Reading a nanobody interface on an AlpA family transcriptional regulator from Nannocystis, one mutation at a time

Target, AlpA family transcriptional regulator (possibly one domain of it): MGWKPASASSALLRASEVAEWIGSTEAQVRNMRARAQLPPPVKIPGLGVRWLRSDLEKWLAQFGERH
Starting nanobody, numbered sequentially like the target: QVQLQESGGGLVAAGGSLRLSCAASGNVDIINTMGWYRQAPGKERELVASILFERLTNYADSVKGRFTISRDNAKNTVYLAMASLKPEDTAVYYCAASDELTGKGGKLSESSVNYWGQGTQVTVSS

Predicted complex (target, then binder):
């Protein structure tokens, strides 16, 4: 069994993965980015726009989740 | 630019249940937080429940354990399931939506509300 989790991809999230994580939609994520309501994304050559999971975790903490 | 339409209000006996719905239309992708306010005669409008995205909920202490807010982004609809209703729950219930990220736990502040529904009456008879 040579399968490993995709841990590198879980550290960097595309808009669709952000949406799934926070319970939103990709369209809402794009709107939040356009309005500077998300942490700044990173741009990766060849991959485009991504968000660091650690930045999103810090950002979510300000909303005080209990889940 | 965003229209909110409530439904599901009515008259119900104490101890009963109702489910309110609020359908959003128009430029709905800007909506981050949705919620429900209520206003009884002679009282100030108060937050009942709010939900940030589909996940982070907040409730007034007076309704905790009895009311449940949920949201279906595919239908652009927020729901309020009300159980164990009391005469004190009698009020006009207003759907509210905000394009802002608000407070801890997704709490919707009244000053952040961009869009209001027209309200639906809930009357709980003793």
């Amino acid at each position: 069994m040579g399968w490993k989790p995709a841990s590198a991809s879980s550290a960097l999230l595309r808009a669709s993965e952000v949406a799934e994580w926070i319970g939103s939609t990709e369209a809402q994520v794009r709107n939040m980015r356009a309005r500077a309501q998300l942490p700044p994304p990173v741009k990766i050559p060849g991959l485009g726009v991504r968000w660091l999971r650690s930045d999103l975790e810090k950002w979510l903490a300000q909303f005080g989740e209990r889940h | 630019q965003v229209q909110l339409q409530e439904s599901g209000g009515g008259l119900v006996a104490a101890g009963g249940s109702l489910r309110l719905s609020c359908a959003a239309s128009g430029n709905v992708d800007i909506i981050n937080t949705m919620g429900w306010y209520r206003q009884a005669p002679g009282k100030e409008r108060e937050l009942v429940a709010s939900i940030l995205f589909e996940r982070l909920t907040n409730y007034a202490d007076s309704v905790k354990g009895r009311f449940t807010i949920s949201r279906d982004n595919a239908k652009n609809t927020v729901y309020l399931a009300m159980a164990s209703l009391k005469p004190e729950d009698t009020a006009v219930y207003y759907c509210a939506a905000s394009d802002e990220l608000t407070g801890k736990g997704g709490k919707l502040s009244e000053s952040s509300v961009n869009y209001w529904g027209q309200g639906t009456q809930v009357t709980v008879s003793s």

All structures and binding effects described here are computed predictions; nothing was measured.

Round 1. Is the variant carrying p.Asn32Thr and p.Glu54Tyr predicted to be a stronger binder than the reference, here the starting design?

Result: No, it is predicted to be weaker. In the reference, Asn32 in CDR1 touches the target's Met32 and hydrogen-bonds with its Gln37. Glu54 in CDR2 lies against the target's Gly23, and the two backbones hydrogen-bond. The variant has no reliable modelled placement, so its new contacts are unknown and neither mutation can be singled out. The reference is unchanged.

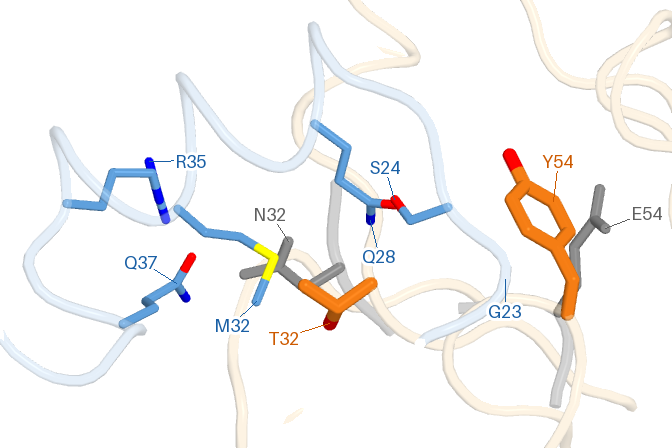
Close-up of p.Asn32Thr and p.Glu54Tyr (old side chains gray, new ones orange, target residues blue), with the target's Gly23, Met32, Arg35 and Gln37 among those drawn. In every panel, a dashed line is a polar contact in that particular model; the discussion ignores those that don't recur across predictions.

Round 2. In the computational model, does p.Ile31Val tighten or loosen the complex with the target?

Result: It tightens the modelled complex. Residue 31 is in CDR1, and its backbone hydrogen-bonds to the target's Gln28 both before and after. The mutation only trims a greasy side chain slightly, and the contacts do not explain the gain. Val31 joins the reference.

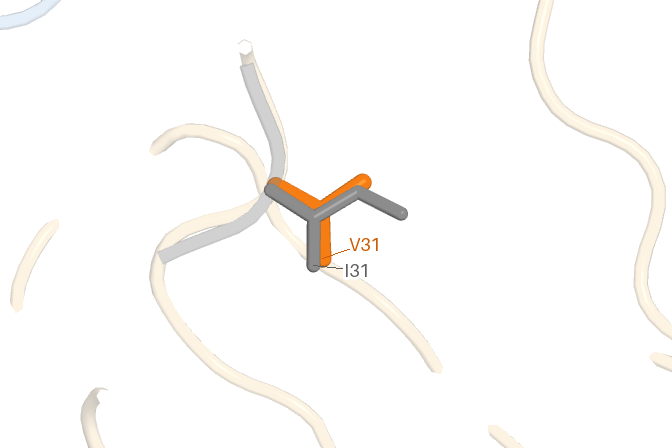
Close-up of p.Ile31Val, where no target residue is close enough to be drawn.

Round 3. True or false: the variant with p.Arg55His and p.Leu56Tyr is predicted to bind the target less tightly than the reference does.

Result: False; it is predicted to bind much more tightly. In CDR2, the Arg55 side chain hydrogen-bonds to the backbone of the target's Trp21 and touches Ile22. His55 keeps Ile22, contacts and hydrogen-bonds with Arg66, and bonds to His67 through both side chain and backbone. Leu56 meets the target's Phe63 and Gly64, whereas Tyr56 spreads over Leu60, Phe63, Glu65 and Arg66. A backbone hydrogen bond between the binder's Gly105 and the target's Phe63 disappears. The broader aromatic side chain probably helps, though the two mutations are not separated. Both join the reference.

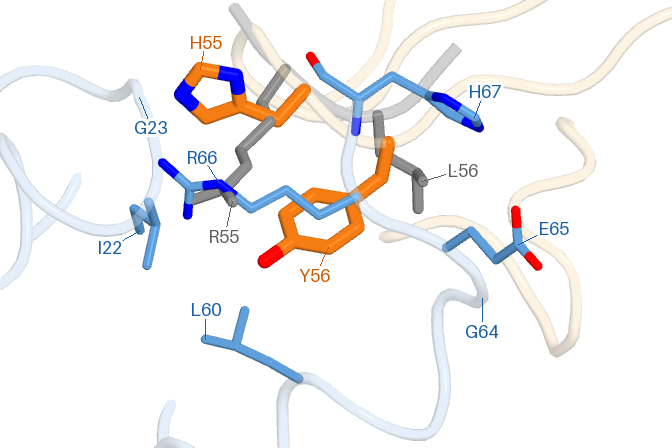
Close-up of p.Arg55His and p.Leu56Tyr, with the target's Ile22, Leu60, Glu65, Arg66 and His67 among those drawn.

Round 4. Is the variant with p.Tyr56Asp and p.Thr102Val predicted to be a stronger binder than the reference?

Result: No, it is predicted to be far weaker. Tyr56 covers the target's Leu60, Phe63, Glu65 and Arg66, while Thr102 in CDR3 only grazes Phe63. The variant has no dependable modelled pose. A small, charged Asp is likely a poor substitute for an aromatic ring beside Leu60 and Phe63, but the part played by Thr102 is unresolved. The reference stays as it is.

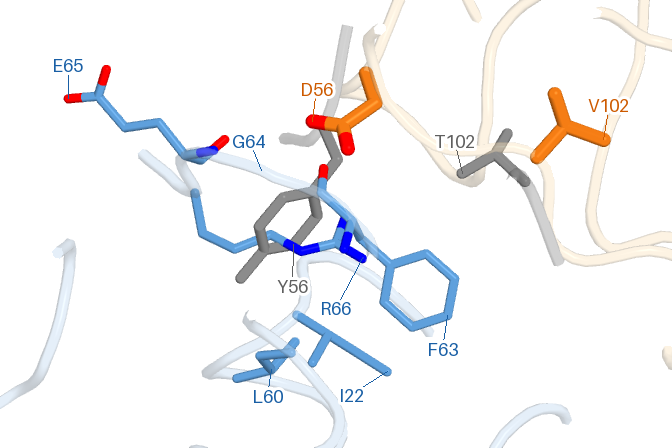
Close-up of p.Tyr56Asp and p.Thr102Val, with the target's Leu60, Phe63, Glu65 and Arg66 among those drawn.

Round 5. In the computational model, does p.His55Arg, tried alone, tighten or loosen the complex?

Result: It loosens the modelled complex. His55 hydrogen-bonds with the target's Arg66 and, through side chain and backbone, with His67. Arg55 keeps the backbone pairing with His67, and its side chain now bonds to the backbone of Glu20 and touches Ile22 and Gly23. It also sits close to Arg66, and repulsion between two positive charges plausibly accounts for the loss. The reference keeps His55.

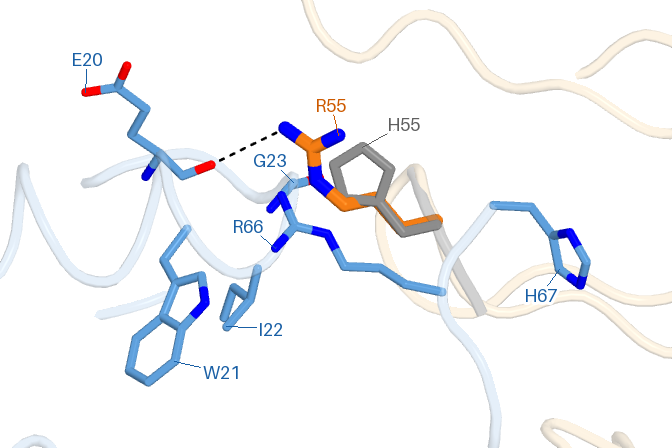
Close-up of p.His55Arg, with the target's Glu20, Trp21, Ile22, Gly23, Arg66 and His67.

Round 6. True or false: the p.Glu54Asn variant is predicted to bind the target less tightly than the reference does.

Result: True, it is predicted to bind much less tightly. Glu54 lies against the target's Gly23 and pairs with it backbone to backbone. The model finds no trustworthy pose for Asn54. Since Asn has the same backbone groups, the listed contacts do not explain so large a drop. The reference keeps Glu54.

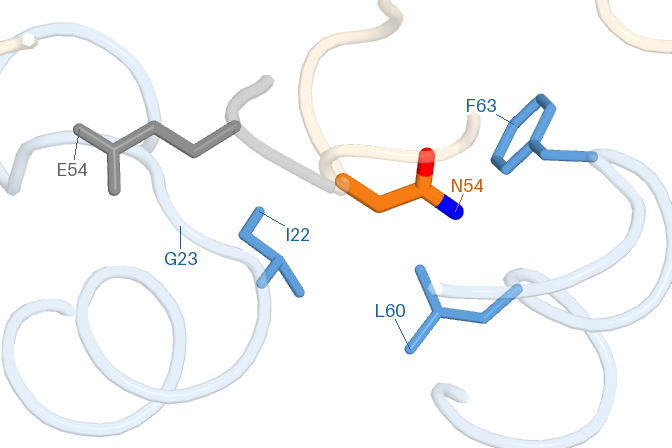
Close-up of p.Glu54Asn, the variant laid onto the earlier design's pose, with the target's Ile22, Gly23, Leu60 and Phe63.

Round 7. Is the variant with p.His55Arg and p.Tyr56Phe predicted to be a stronger binder than the reference?

Result: No, it is predicted to be weaker. Arg55 gives up the contacts with the target's Arg66 and His67 for one side-chain hydrogen bond to the backbone of Trp21. Phe56 still covers Leu60 and Phe63 but no longer meets Glu65 or Arg66, perhaps because it lacks the polar hydroxyl of Tyr. p.His55Arg alone is also unfavorable against this reference, so the share due to Phe56 is unclear. Neither mutation is kept.

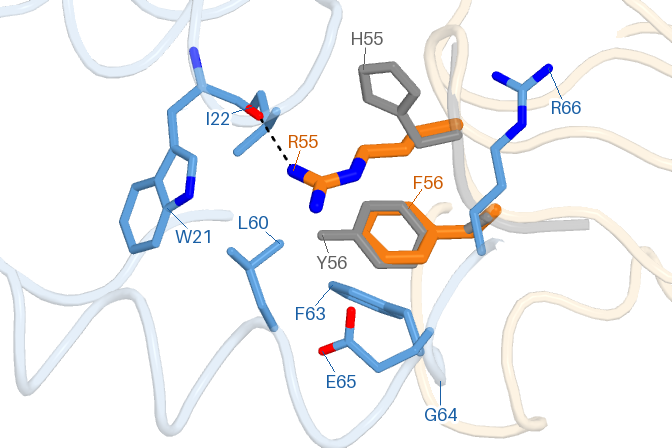
Close-up of p.His55Arg and p.Tyr56Phe, with the target's Trp21, Leu60, Phe63, Glu65 and Arg66 among those drawn.

Round 8. In the computational model, do p.Glu54Gln and p.Tyr56Trp together tighten or loosen the complex?

Result: They tighten the modelled complex. Gln54 repeats the contacts of Glu54 with the target's Gly23. Trp56 keeps Leu60, Phe63 and Arg66, drops Glu65, adds Ile22, and hydrogen-bonds through its side chain to the backbone of Gly64. The backbone bond between the binder's Gly105 and the target's Phe63 returns. The larger aromatic surface of Trp is a likely contributor, although the pair is not split. Both mutations join the reference.

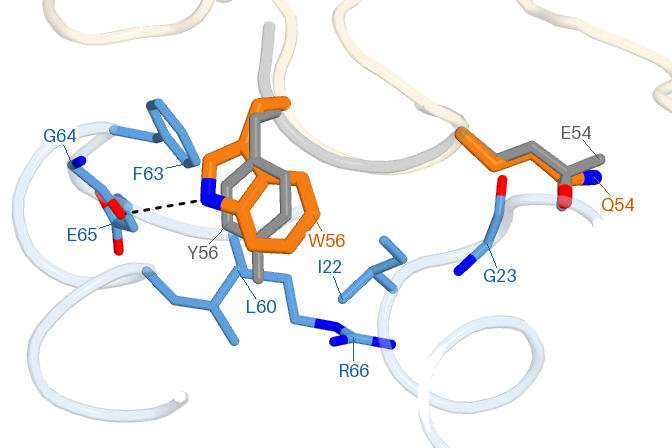
Close-up of p.Tyr56Trp and p.Glu54Gln, with the target's Ile22, Gly23, Leu60, Phe63, Gly64 and Arg66 among those drawn.

Round 9. True or false: with Trp56 now in place, the p.His55Arg variant is predicted to bind less tightly than the reference does.

Result: True, it is predicted to bind less tightly. His55 contacts and hydrogen-bonds with the target's Arg66 and pairs through its backbone with His67. Arg55 loses both bonds. Its side chain instead bonds to the backbones of Glu20 and Trp21, and the binder's Asp99 gains a backbone bond to the target's Arg35. Those gains do not compensate, and the likely reason is again positive charge beside Arg66. His55 remains.

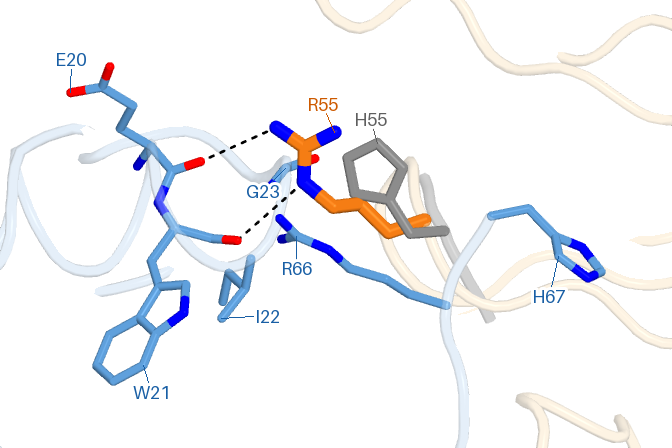
Close-up of p.His55Arg beside Trp56, with the target's Glu20, Trp21, Ile22, Gly23, Arg66 and His67.

Round 10. Is the p.Gln54Arg variant predicted to be a stronger binder than the reference?

Result: No, the two are predicted to be about equivalent. Arg54 lies against the target's Gly23 and pairs with its backbone just as Gln54 does. Unchanged contacts fit an unchanged prediction, even though the side chain now carries a positive charge. The reference keeps Gln54.

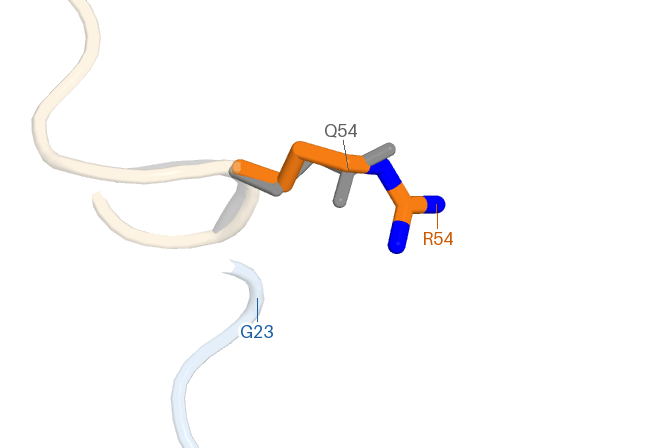
Close-up of p.Gln54Arg, with the target's Gly23.

Round 11. In the computational model, does p.Asn32Thr on its own tighten or loosen the complex?

Result: Neither; the modelled complex is about as strong as before. Thr32 still touches the target's Met32 but loses the hydrogen bond with Gln37, and the binder's Asp29 lets go of the target's Ala27. The polar contact with Gln37 therefore seems to add little in this setting. The reference keeps Asn32.

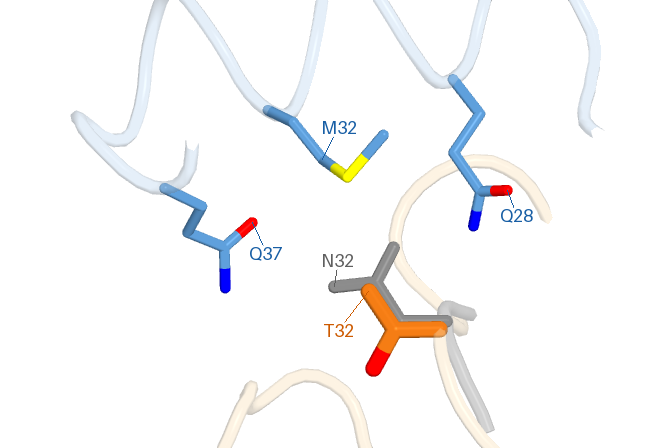
Close-up of p.Asn32Thr, with the target's Gln28, Met32 and Gln37.

Round 12. True or false: the variant with p.His55Arg and p.Trp56Phe is predicted to bind less tightly than the reference does.

Result: True, it is predicted to bind far less tightly. Arg55 forms a salt bridge with the target's Glu65 and a side-chain bond to the backbone of Trp21, but loses Arg66 and His67. Phe56 keeps Leu60, Phe63 and Gly64 in contact while giving up Ile22, Arg66 and the hydrogen bond to the Gly64 backbone. The binder's Gly105 also loses its bond to Phe63. Phe is smaller than Trp and has no polar group in its side chain, which may explain part of the drop. The reference is unchanged.

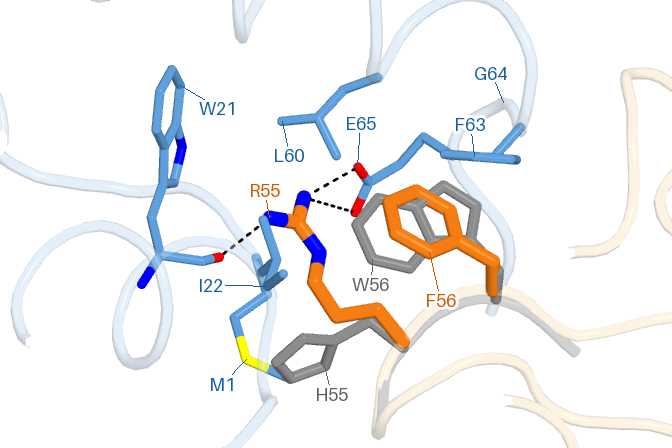
Close-up of p.Trp56Phe and p.His55Arg, with the target's Trp21, Ile22, Leu60, Phe63, Gly64 and Glu65 among those drawn.

Round 13. Is the variant with p.Trp56Leu and p.Lys104Val predicted to be a stronger binder than the reference?

Result: No, it is predicted to be far weaker. Leu56 reaches only the target's Phe63, and the neighboring His55 loses its contacts with Arg66 and His67. In CDR3, residue 104 is marginal either way, brushing Gln62 and Phe63 as Lys, and Gln62 and Gly64 as Val. The likeliest reason is that Leu is too small to cover what Trp covers, though the mutations came together. Trp56 and Lys104 stay.

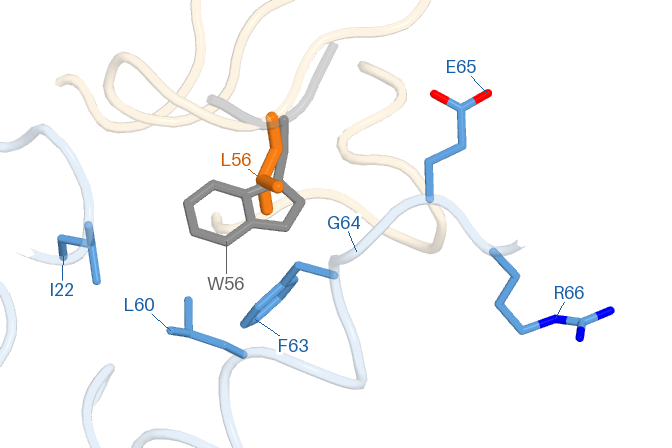
Close-up of p.Trp56Leu, with the target's Ile22, Leu60, Phe63, Gly64, Glu65 and Arg66.

Round 14. In the computational model, do p.His55Arg and p.Asp99Glu together tighten or loosen the complex?

Result: They loosen the modelled complex. Arg55 keeps the backbone pairing with the target's His67 but again sits near Arg66. In CDR3, Glu99 preserves the salt bridge with the target's Arg35 and the backbone bond to Gln37, but loses the closer packing of Asp99 against Arg35. Like charges at Arg66 could account for the result, as p.His55Arg alone is also unfavorable here; the effect of Glu99 is not isolated. The reference keeps His55 and Asp99.

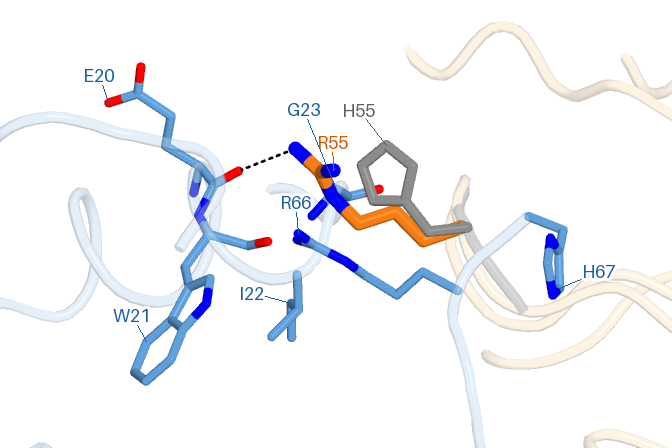
Close-up of p.His55Arg, with the target's Glu20, Trp21, Ile22, Gly23, Arg66 and His67.

Round 15. True or false: the p.Glu100Arg variant is predicted to bind less tightly than the reference does.

Result: False; binding is predicted to be roughly equal. Residue 100 in CDR3 makes only slight contact with the target's Gln37, before and after. Reversing its charge probably matters little because the side chain has so little to do with the target. The reference keeps Glu100.

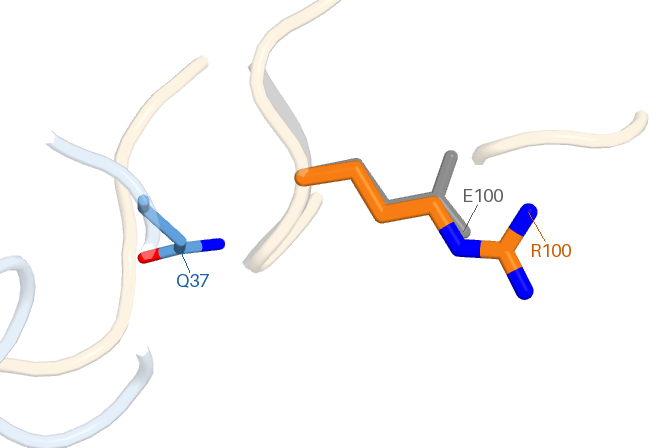
Close-up of p.Glu100Arg, with the target's Gln37.

Round 16. Is the variant with p.Leu52Tyr and p.Lys104Phe predicted to be a stronger binder than the reference?

Result: No, it is predicted to be far weaker. Leu52 in CDR2 rests against the target's Phe63, and Lys104 makes only marginal contact with Gln62 and Phe63. No reliable pose emerges for the variant. The extra bulk of Tyr may not fit where Leu52 sits, but Phe104 could equally be involved. Neither mutation is kept.

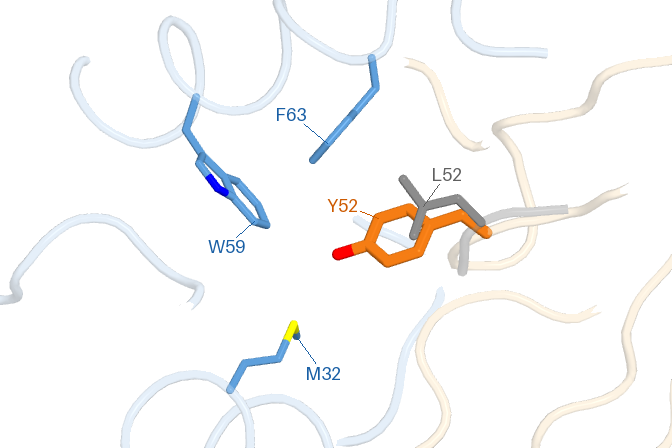
Close-up of p.Leu52Tyr, the variant laid onto the earlier design's pose, with the target's Met32, Trp59 and Phe63.

Round 17. In the computational model, do p.Gln54His and p.Thr102Val together tighten or loosen the complex?

Result: They loosen the modelled complex by a large margin. His54 keeps both contacts with the target's Gly23. Val102 has no lasting contact, and its CDR3 neighbors suffer: Leu101 leaves the target's Gln37, and Gly105 loses its backbone bond to Phe63. These losses may contribute, but the contacts do not show which mutation causes them. The reference stands.

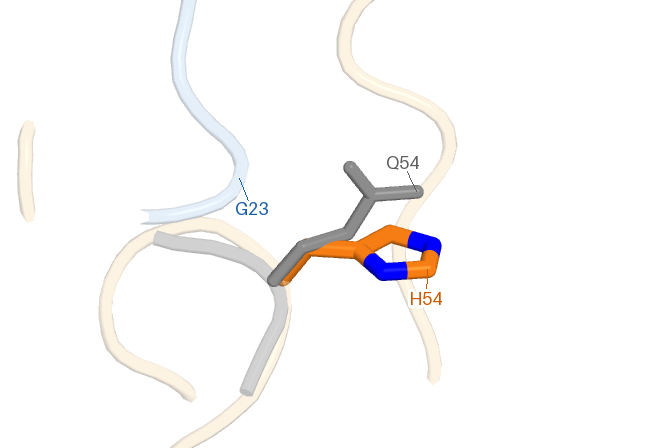
Close-up of p.Gln54His, with the target's Gly23.

The best design is therefore the one reached in round 8, carrying Val31, Gln54, His55 and Trp56, and it is predicted to bind far better than the start: QVQLQESGGGLVAAGGSLRLSCAASGNVDIVNTMGWYRQAPGKERELVASILFQHWTNYADSVKGRFTISRDNAKNTVYLAMASLKPEDTAVYYCAASDELTGKGGKLSESSVNYWGQGTQVTVSS

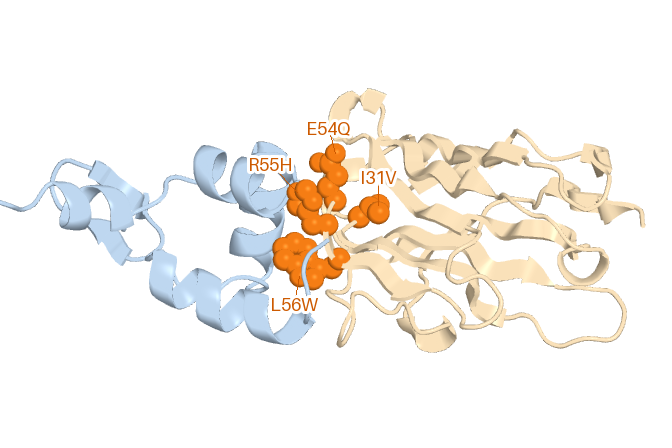
The whole final complex, with the target pale blue, the binder pale orange, and the side chains that differ from the start shown as orange spheres.

The predictions favor a binder that covers the target's Leu60 and Phe63 and the tail just after them. Position 56 carries much of this and calls for a large aromatic side chain. Trp, which also bonds to the Gly64 backbone, appears in the best design; Tyr appears in the earlier improvement; Phe, Leu and Asp all sit in weaker variants, though always alongside another mutation. Position 55 favors His, which bonds with Arg66. Arg there is unfavorable in every later round, twice on its own, so positive charge near Arg66 is best avoided.

Position 54 runs along Gly23 through its backbone. Gln and Arg are predicted to be equivalent there, Asn is strongly disfavored for reasons the contacts do not show, and Tyr and His remain uncertain because they were tested in pairs. At position 31, Val is modestly preferable to Ile. Position 32 accepts Asn or Thr in the best design.

In CDR3, an acidic residue at 99 answers the target's Arg35, and Asp is the safer choice. Leu52 is best left alone, as is Thr102, since both variants with Val102 fall far behind, though neither isolates it. Position 100 tolerates a change of charge and offers little leverage.